# A Nanobody Against the KEOPS Complex Pcc1-like Subunit

The target is the Pcc1-like subunit of the KEOPS complex from Halobacteria; the sequence shown may be a single domain of it.

Target sequence: MARAHDAVLSFSFEDERRARIVERSVRPEVGQIAGDRTTASLDREGETVTVTVSADDLVALRAGINTWSTLVSVGERADAVATGRY

Starting nanobody, with residues numbered sequentially along the chain: QVQLQESGGGLVQAGGSLRLSCTASGRTSRLLLMGWFRQAPGKEREFVATVNRKSGSTDYADSVKGRFTISRDNAKNTVYLQMNSLKPEDTAVYYCAAAKFYTTIPELFAQYWGQGTQVTVSS

Co-folded model of the target and the binder:
Amino acid sequence: MARAHDAVLSFSFEDERRARIVERSVRPEVGQIAGDRTTASLDREGETVTVTVSADDLVALRAGINTWSTLVSVGERADAVATGRY
Amino acid sequence: QVQLQESGGGLVQAGGSLRLSCTASGRTSRLLLMGWFRQAPGKEREFVATVNRKSGSTDYADSVKGRFTISRDNAKNTVYLQMNSLKPEDTAVYYCAAAKFYTTIPELFAQYWGQGTQVTVSS
Repeated sequence: MARAHDAVLSFSFEDERRARIVERSVRPEVGQIAGDRTTASLDREGETVTVTVSADDLVALRAGINTWSTLVSVGERADAVATGRY
Repeated sequence: QVQLQESGGGLVQAGGSLRLSCTASGRTSRLLLMGWFRQAPGKEREFVATVNRKSGSTDYADSVKGRFTISRDNAKNTVYLQMNSLKPEDTAVYYCAAAKFYTTIPELFAQYWGQGTQVTVSS
């Protein structure tokens, strides 16, 4: 099914180590996020994690953006707890 | 959880100026984009302006270019919208918005929203 809309989300972290940890925590969710109307791909280069969200319509695109920004935030907080950072 | 508080709305005559402020509080580390949307009665909410807090880069809707200027004060977690040469069609509720990521679609950047402040431009 062709998706009509794409958005690129770029999340920049303090350093490459932080970005790798976040990438590892969210990468398993690629392909597992339920949604007939969105898909996503994940990439990391240096300290930046990039999520590309594709969706059937703008409502679905907004929902996908919200989902992935939340997942990245959760991954970031999990690292902060594990390392004693907040 | 990021909370956004707008201020500076009000009534102004056409041709006049008004300056809106938005201050972010809560978990504001890594906030990257801050900006403004507006919604006129009976119309959909529309993008107005955004600023990248790290680079200083700005983007504007065509309808406000040349009349509105967005600026930032990172020490205060605050952005401002200077609105000059106001027209009756600028009448709307203006919402502050923010995000912790960059996106290629500025109309959809908003991750967090303020409560809105009314701007009314009389002729």

Everything below is computed, not measured: the structures are models, and a prediction model's score for the interface, rather than a binding assay, decides which variant counts as better.

## 1. p.Thr104Val

Thr104 sits in CDR3 of the nanobody, alongside Val8 in a strand of the target. The two residues were paired backbone to backbone, the threonine side chain also hydrogen-bonded to the backbone of Val8, and it packed against that residue. The substitution put valine, similar in size but apolar, in its place.

The variant was strongly disfavored by the calculation, and the starting nanobody remained the working design. The model no longer settled on a trustworthy placement of the binder. Valine's side chain cannot hydrogen-bond, so the loss of that bond to Val8 is a likely reason.

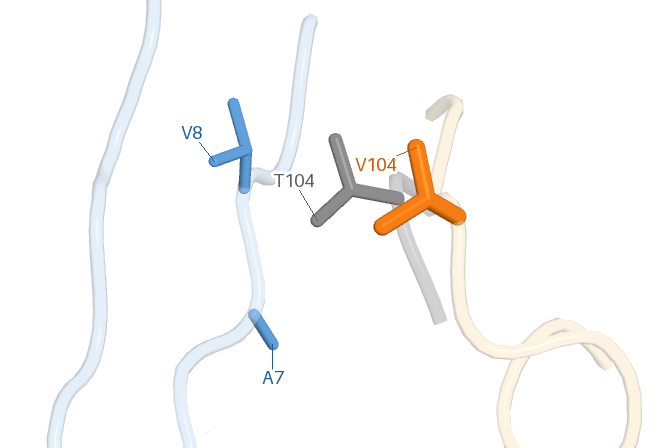
Close-up of p.Thr104Val with target residues Ala7 and Val8; the old side chain is gray, the new one orange and the target's residues blue. Only one of the repeated predictions is pictured each time, with dashes for its possible hydrogen bonds; the text counts only contacts that most of the models share.

## 2. p.Thr103Leu

One position earlier in CDR3, Thr103 also used its side chain to hydrogen-bond to the backbone of the target's Val8. The substitution exchanged this small polar residue for a larger, apolar leucine.

The leucine variant was predicted to bind better, by a clear margin, and became the working design. Leu103 packed against the target's Leu9 and Ile65, one in a strand and the other in a helix. Elsewhere, the backbone hydrogen bonds from the nanobody's Leu108 and Ala110 to Arg62 disappeared. Presumably the new apolar contact outweighed those losses.

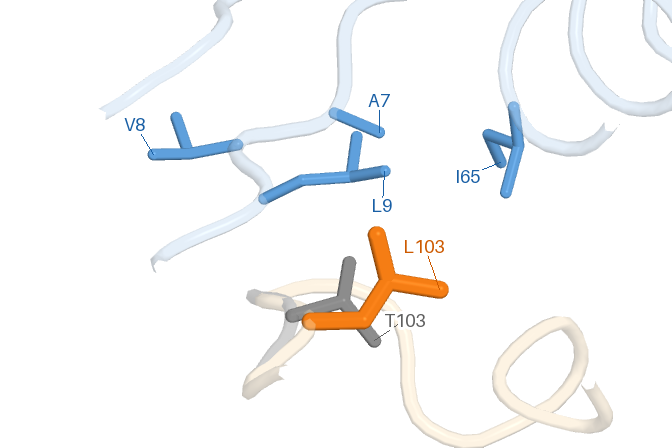
Close-up of p.Thr103Leu with target residues Ala7, Val8, Leu9 and Ile65.

## 3. p.Thr104Pro

This variant returned to Thr104, now beside Leu103. The threonine still paired with Val8 through its backbone, hydrogen-bonded to the same residue through its side chain, and packed against it. Proline was substituted.

In silico, the variant underperformed the working design by a wide margin and was dropped. No reliable arrangement of the complex emerged. Proline has a restricted backbone and no polar group in its side chain, so both kinds of hydrogen bond to Val8 were probably compromised.

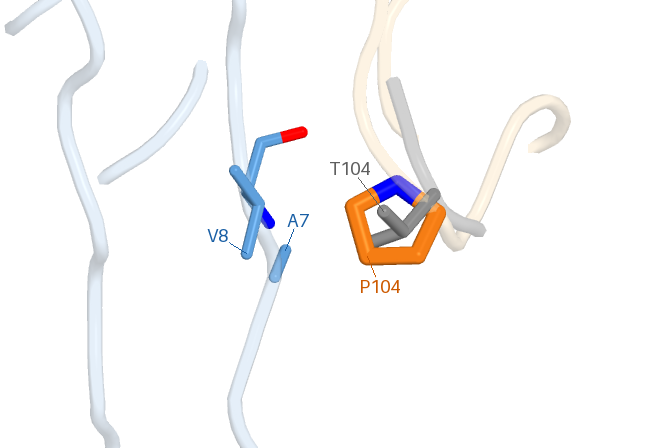
Close-up of p.Thr104Pro, the variant laid onto the earlier design's pose, with target residues Ala7 and Val8.

## 4. p.Arg30Lys

Arg30 lies in CDR1, away from the CDR3 positions tried so far. Its side chain hydrogen-bonded to the backbone of the target's Ser12, packed against Phe13, and formed a salt bridge with Glu76. Lysine preserves the positive charge but has a different head group.

The lysine variant scored far below the working design, which was kept. The model lost confidence in how the two proteins sit together. Since the charge was unchanged, charge alone does not seem to be enough here; arginine's broader capacity for hydrogen bonding may matter.

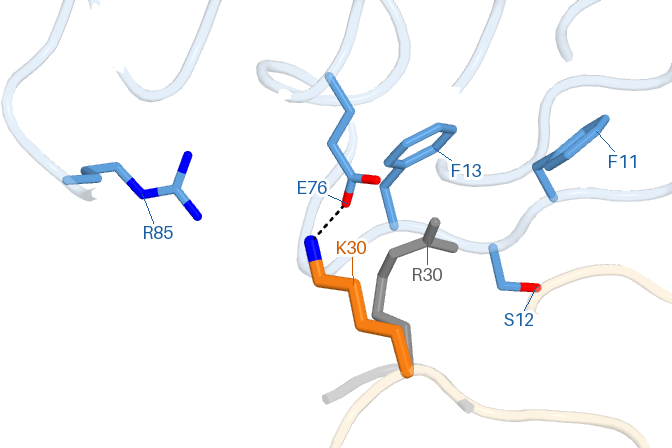
Close-up of p.Arg30Lys with target residues Phe11, Ser12, Phe13, Glu76 and Arg85.

## 5. p.Leu108Arg

Leu108, toward the end of CDR3, packed against Leu61, Arg62 and Ile65 on a helix of the target. The substitution replaced its apolar side chain with a long, positively charged one.

This change was predicted to diminish binding severely, and it was not carried forward. The predicted complex became unreliable, leaving no new contacts to interpret. A likely problem is the placement of a charged group where leucine had met two apolar residues, close to the target's own positively charged Arg62.

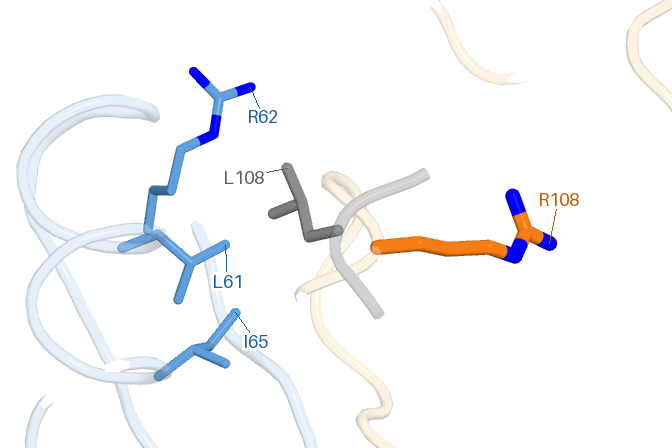
Close-up of p.Leu108Arg, the variant laid onto the earlier design's pose, with target residues Leu61, Arg62 and Ile65.

## 6. p.Phe101Gly

At the start of the CDR3 contact region, Phe101 reached four target residues: Leu9 and Phe11 on a strand, and Ile65 and Ser69 on a helix. Glycine took its place, removing the whole side chain.

The calculation strongly disfavored the glycine variant, so the working design stood. Without the phenylalanine, the model could not place the binder with any assurance. Loss of the large apolar surface between strand and helix is the simplest explanation.

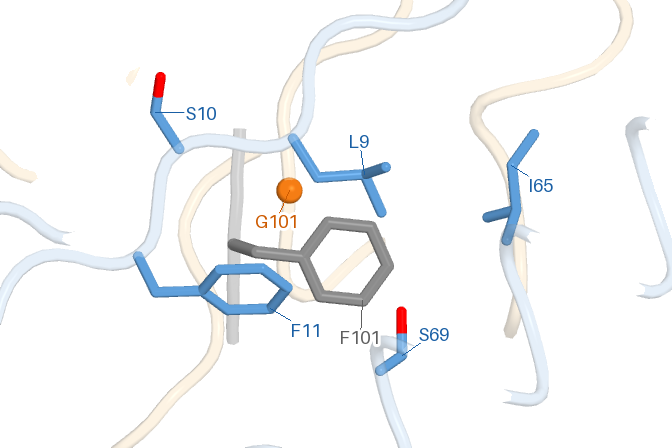
Close-up of p.Phe101Gly with target residues Leu9, Ser10, Phe11, Ile65 and Ser69.

## 7. p.Arg30Leu

Arg30 was substituted again, this time with leucine. The arginine was still hydrogen-bonded to the backbone of Ser12, packed against Phe13, and salt-bridged to Glu76. Leucine keeps some apolar bulk but gives up both the charge and the polar head group.

Predicted binding was much worse than for the working design, which stayed in place. The variant's complex could not be modelled with confidence. Leucine can offer Glu76 no salt bridge and Ser12 no side-chain hydrogen bond, which probably accounts for the drop.

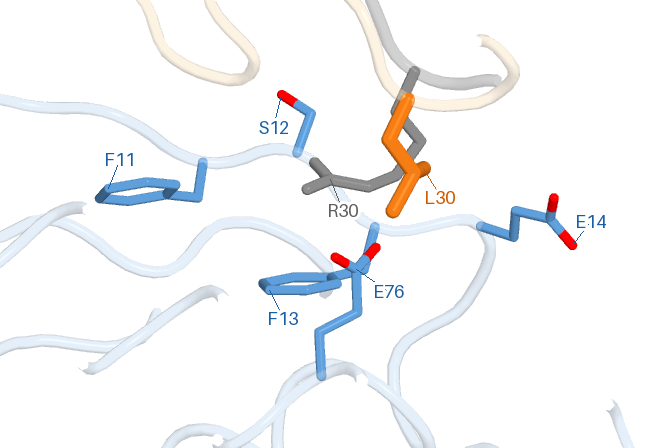
Close-up of p.Arg30Leu with target residues Phe11, Ser12, Phe13, Glu14 and Glu76.

## 8. p.Ile105Asn

Ile105 follows Thr104 in CDR3 and packed against Ala7, on the target strand that also carries Val8 and Leu9. The substitution exchanged isoleucine for asparagine, which is smaller and polar.

The asparagine variant fell far short of the working design in silico and went no further. Its position on the target was left uncertain by the model. Ala7 is a small apolar partner, so replacing isoleucine with a polar amide likely cost a favorable contact.

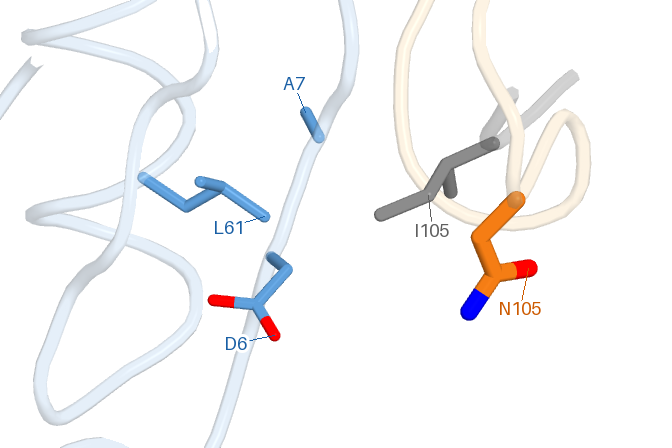
Close-up of p.Ile105Asn with target residues Asp6, Ala7 and Leu61.

## 9. p.Leu108His

Here Leu108 was replaced by histidine. The leucine packed against the helix residues Leu61, Arg62 and Ile65 in the working design. Histidine is closer to leucine in size than arginine is, but it is aromatic and polar.

A large predicted loss followed, and the leucine was retained. Once more the model gave no dependable placement. With arginine and histidine both doing badly, polarity is the shared feature, and it probably suits this largely apolar contact poorly.

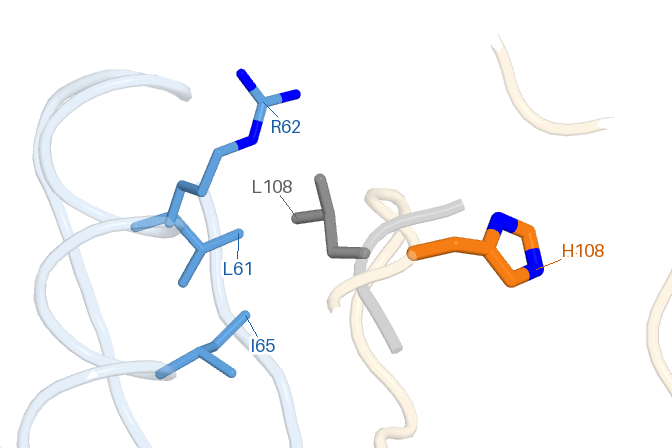
Close-up of p.Leu108His, the variant laid onto the earlier design's pose, with target residues Leu61, Arg62 and Ile65.

## 10. p.Phe101His

Phe101, in contact with the target's Leu9, Phe11, Ile65 and Ser69, was exchanged for histidine. This keeps an aromatic ring but makes it smaller and more polar.

The variant was predicted to bind worse than the working design, though the drop was less severe than with glycine. It was not adopted. His101 still packed against Leu9 and Phe11 on the strand but no longer against Ile65 and Ser69 on the helix. The smaller, more polar ring probably fills this site less well.

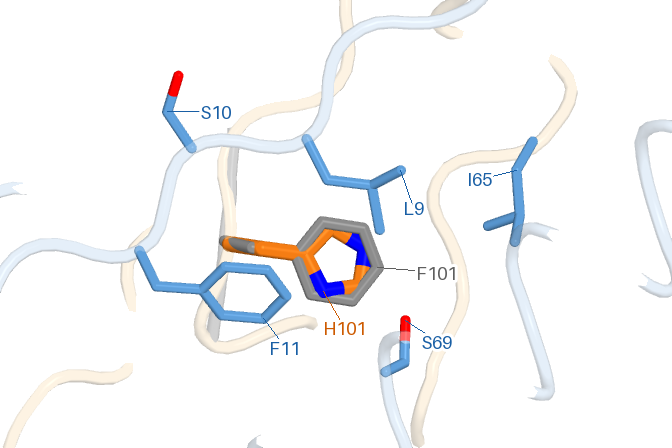
Close-up of p.Phe101His with target residues Leu9, Ser10, Phe11, Ile65 and Ser69.

## 11. p.Leu103Ser

Leu103, introduced earlier, packed against the target's Leu9 and Ile65. Serine was substituted, bringing back a small side chain with a hydroxyl group, as in the original threonine.

The serine variant scored far below the working design, and Leu103 was kept. Ser103 made only marginal contact with Ala7, Val8 and Leu9, and Ile65 was out of its reach. Serine is probably too small and too polar to replace the apolar contact that leucine provided.

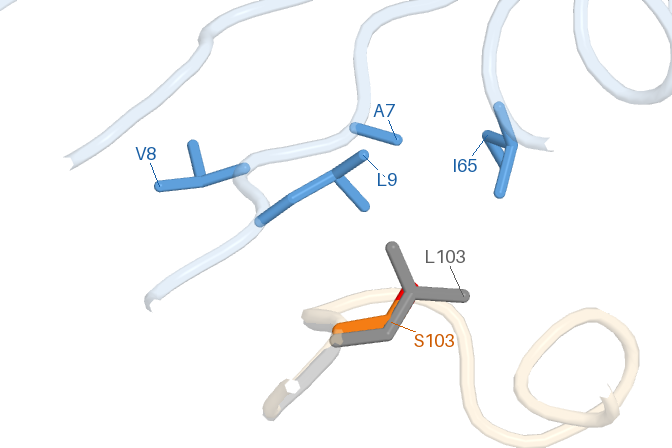
Close-up of p.Leu103Ser with target residues Ala7, Val8, Leu9 and Ile65.

## 12. p.Thr104Asn

Position 104 was changed once more, from threonine to asparagine. Thr104 combined backbone pairing to Val8 with a side-chain hydrogen bond to that residue's backbone and packing against it. Asparagine is also polar and only modestly larger.

This variant outperformed the working design in silico by a large margin and replaced it. Asn104 kept every type of contact that threonine had made with Val8. Its polar side chain explains why the hydrogen bond could survive, but the contacts themselves do not show why the prediction improved so much.

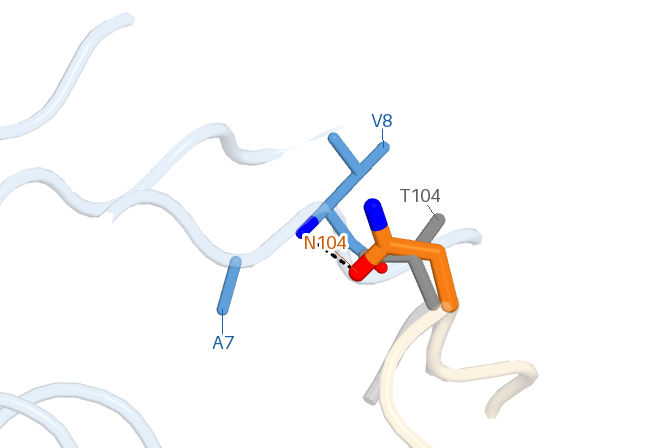
Close-up of p.Thr104Asn with target residues Ala7 and Val8.

## 13. p.Tyr112Arg

Tyr112 sits near the end of CDR3, at the edge of the interface, where it only grazed Ser73 on the target's helix. Arginine replaced it, trading an aromatic side chain for a flexible, charged one.

The calculation disfavored the change by a clear but not extreme margin, and Tyr112 remained. Arg112 made no lasting contact with the target, and the nanobody's Leu108 lost its packing against Leu61. That second loss may have contributed, although the contacts do not reveal how the substitution caused it.

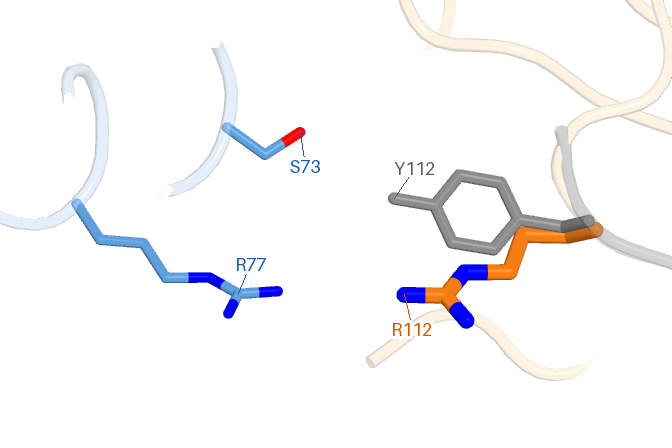
Close-up of p.Tyr112Arg with target residues Ser73 and Arg77.

## 14. p.Asn104Tyr

Asn104, now part of the working design, paired with Val8 through its backbone, hydrogen-bonded to that residue's backbone through its side chain, and packed against it. Tyrosine was substituted, which retains a polar group but adds a large aromatic ring.

Binding was predicted to be much weaker, so the asparagine stayed. The model found no convincing way to seat the variant. Tyrosine can still hydrogen-bond, so its bulk is the likelier difficulty at a position closely paired with the target strand.

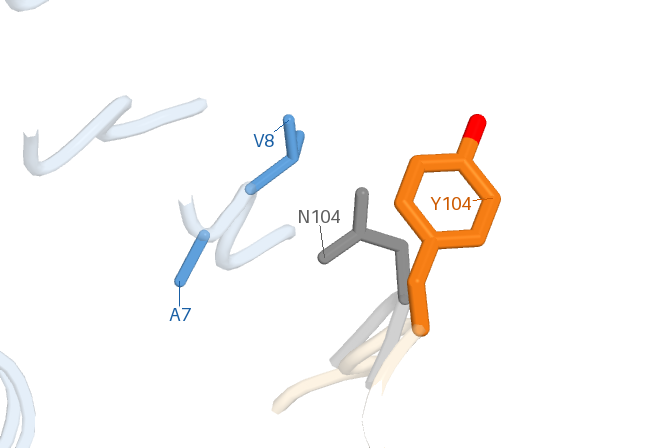
Close-up of p.Asn104Tyr with target residues Ala7 and Val8.

## 15. p.Arg30Tyr

In CDR1, Arg30 still hydrogen-bonded to the backbone of Ser12, packed against Phe13, and formed its salt bridge with Glu76. The substitution brought in tyrosine, which is aromatic and polar but uncharged.

The tyrosine variant was heavily disfavored by the calculation and was set aside. Tyr30 hydrogen-bonded to the target's Glu14 and packed against Glu14 and Glu76, while Leu108 of the nanobody no longer packed against Leu61. The new contacts apparently did not make up for arginine's charge pairing with Glu76.

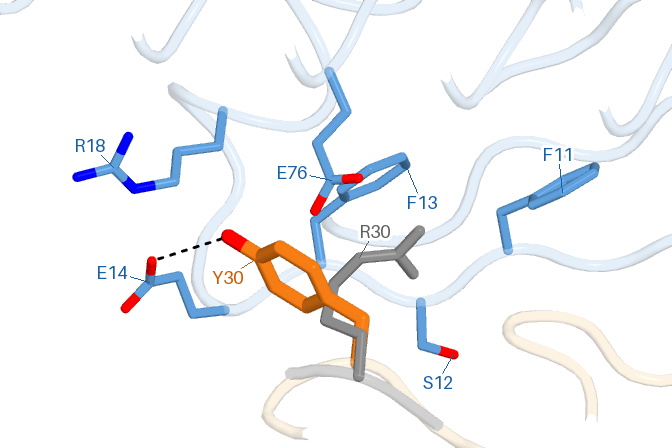
Close-up of p.Arg30Tyr with target residues Phe11, Ser12, Phe13, Glu14, Arg18 and Glu76.

## 16. p.Leu103Ile

Leu103, packed against Leu9 and Ile65 of the target, was replaced by isoleucine. The two side chains are equally apolar and similar in size, but isoleucine branches closer to the backbone.

The isoleucine variant scored above the working design by a clear margin and took over from it. Ile103 packed against Ala7 as well as Leu9 and Ile65. The backbone hydrogen bonds from Leu108 and Ala110 to the target's Arg62, absent since leucine entered at position 103, also returned. A better match of apolar shape is a plausible reason.

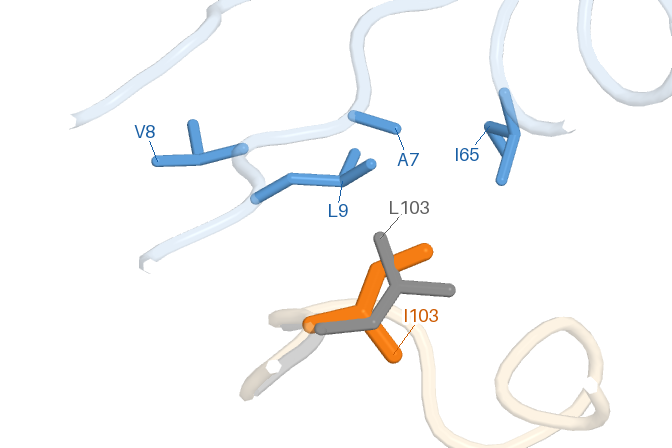
Close-up of p.Leu103Ile with target residues Ala7, Val8, Leu9 and Ile65.

## 17. p.Leu108Arg

The arginine substitution at position 108 was repeated, now alongside Ile103 and Asn104. In this working design, Leu108 packed against Leu61 and Ile65 and hydrogen-bonded to Arg62 through its backbone.

Again the variant was predicted to bind far worse, and leucine was retained. This time the binder adopted a different pose, with Arg108 hydrogen-bonding to the target's Asn66 and packing against it. As before, a charged side chain seems a poor substitute for leucine's apolar contact, even when it finds a polar partner nearby.

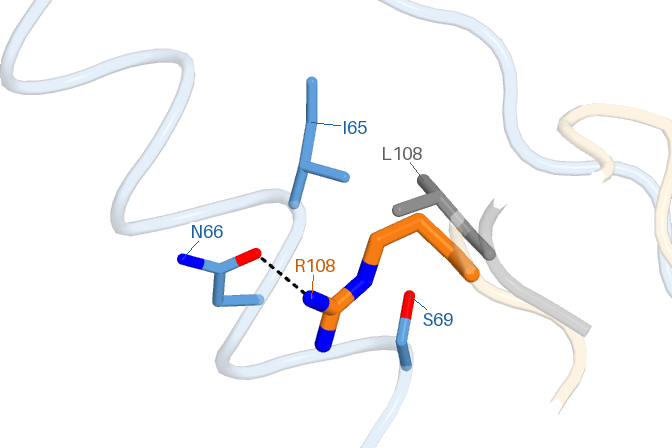
Close-up of p.Leu108Arg, the old binder laid onto the new pose, with target residues Ile65, Asn66 and Ser69.

## 18. p.Phe101Leu

Phe101 packed against Leu9, Phe11 and Ser69 in the working design. Leucine was substituted, preserving the apolar character but removing the aromatic ring.

The leucine variant underperformed in silico by a wide margin, and phenylalanine was kept. Leu101 packed only against Phe11, and the backbone hydrogen bonds from Leu108 and Ala110 to Arg62 were lost. Apolar character alone therefore appears insufficient; the wider aromatic ring probably helps to span this site.

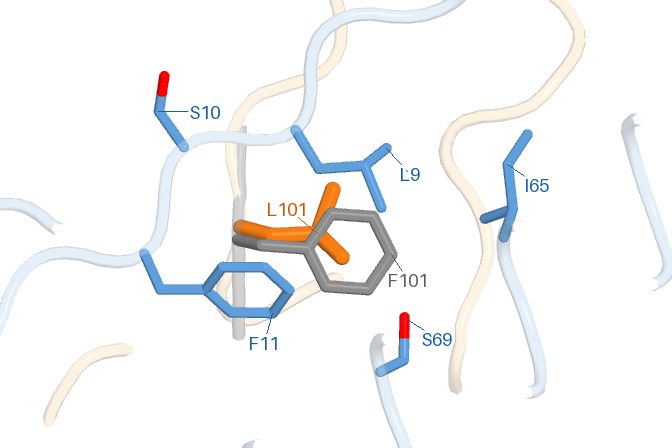
Close-up of p.Phe101Leu with target residues Leu9, Ser10, Phe11, Ile65 and Ser69.

## 19. p.Ile103Pro

Ile103 packed against Ala7 and Leu9 on the target strand and Ile65 on the helix. Proline replaced it, apolar as well but more compact and with a restricted backbone.

The proline variant was predicted to bind much worse and was rejected. The model could not commit to a position for the binder. Proline's smaller side chain and its constraint on the loop are both possible causes, and this result cannot separate them.

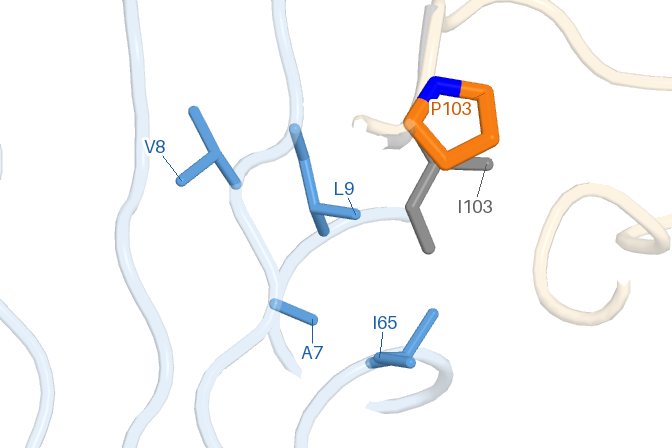
Close-up of p.Ile103Pro with target residues Ala7, Val8, Leu9 and Ile65.

## The best design

The best design overall was the one carrying p.Thr103Ile/p.Thr104Asn relative to the starting nanobody. It scored far above the start, and the model was confident in its predicted interface.

Final nanobody: QVQLQESGGGLVQAGGSLRLSCTASGRTSRLLLMGWFRQAPGKEREFVATVNRKSGSTDYADSVKGRFTISRDNAKNTVYLQMNSLKPEDTAVYYCAAAKFYINIPELFAQYWGQGTQVTVSS

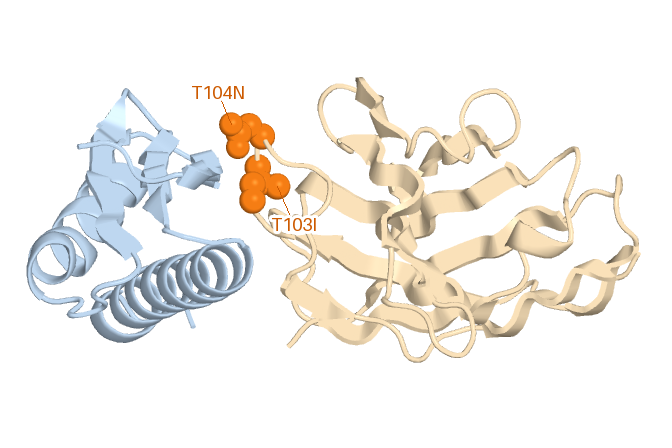
The whole final complex, with the target pale blue, the binder pale orange, and the side chains that differ from the start, Ile103 and Asn104, as orange spheres.

## What this target wants from a binder

The predictions favor a CDR3 that lies along the target strand containing Ala7, Val8, Leu9 and Ser10 while also reaching the helix around Leu61 and Ile65, with an arginine in CDR1 securing a second contact.

Position 103 favors a branched apolar side chain: isoleucine scored above leucine, and leucine above the original threonine. Serine and proline did poorly. Position 104 favors a modest polar residue that can hydrogen-bond to the backbone of Val8. Asparagine was best, though its advantage over threonine remains unexplained; valine, proline and tyrosine are best avoided.

Position 101 calls for a large, apolar aromatic residue. Histidine was a milder loss than glycine or leucine, which suggests that the ring matters as well as the apolar surface. Position 108 favors leucine against Leu61 and Ile65, and neither arginine nor histidine was tolerated. At position 105, isoleucine suits Ala7 better than asparagine does, but only that one replacement was tried.

In CDR1, Arg30 is best kept for its combined contacts with Ser12, Phe13 and Glu76, since lysine, leucine and tyrosine all fell far behind. At the margin, Tyr112 was preferred to arginine, for reasons that remain unclear. Tyr102, which pairs with Ser10 through its backbone, and Ala110, which hydrogen-bonds to Arg62 in the same way, were never varied, so their side-chain preferences are unknown.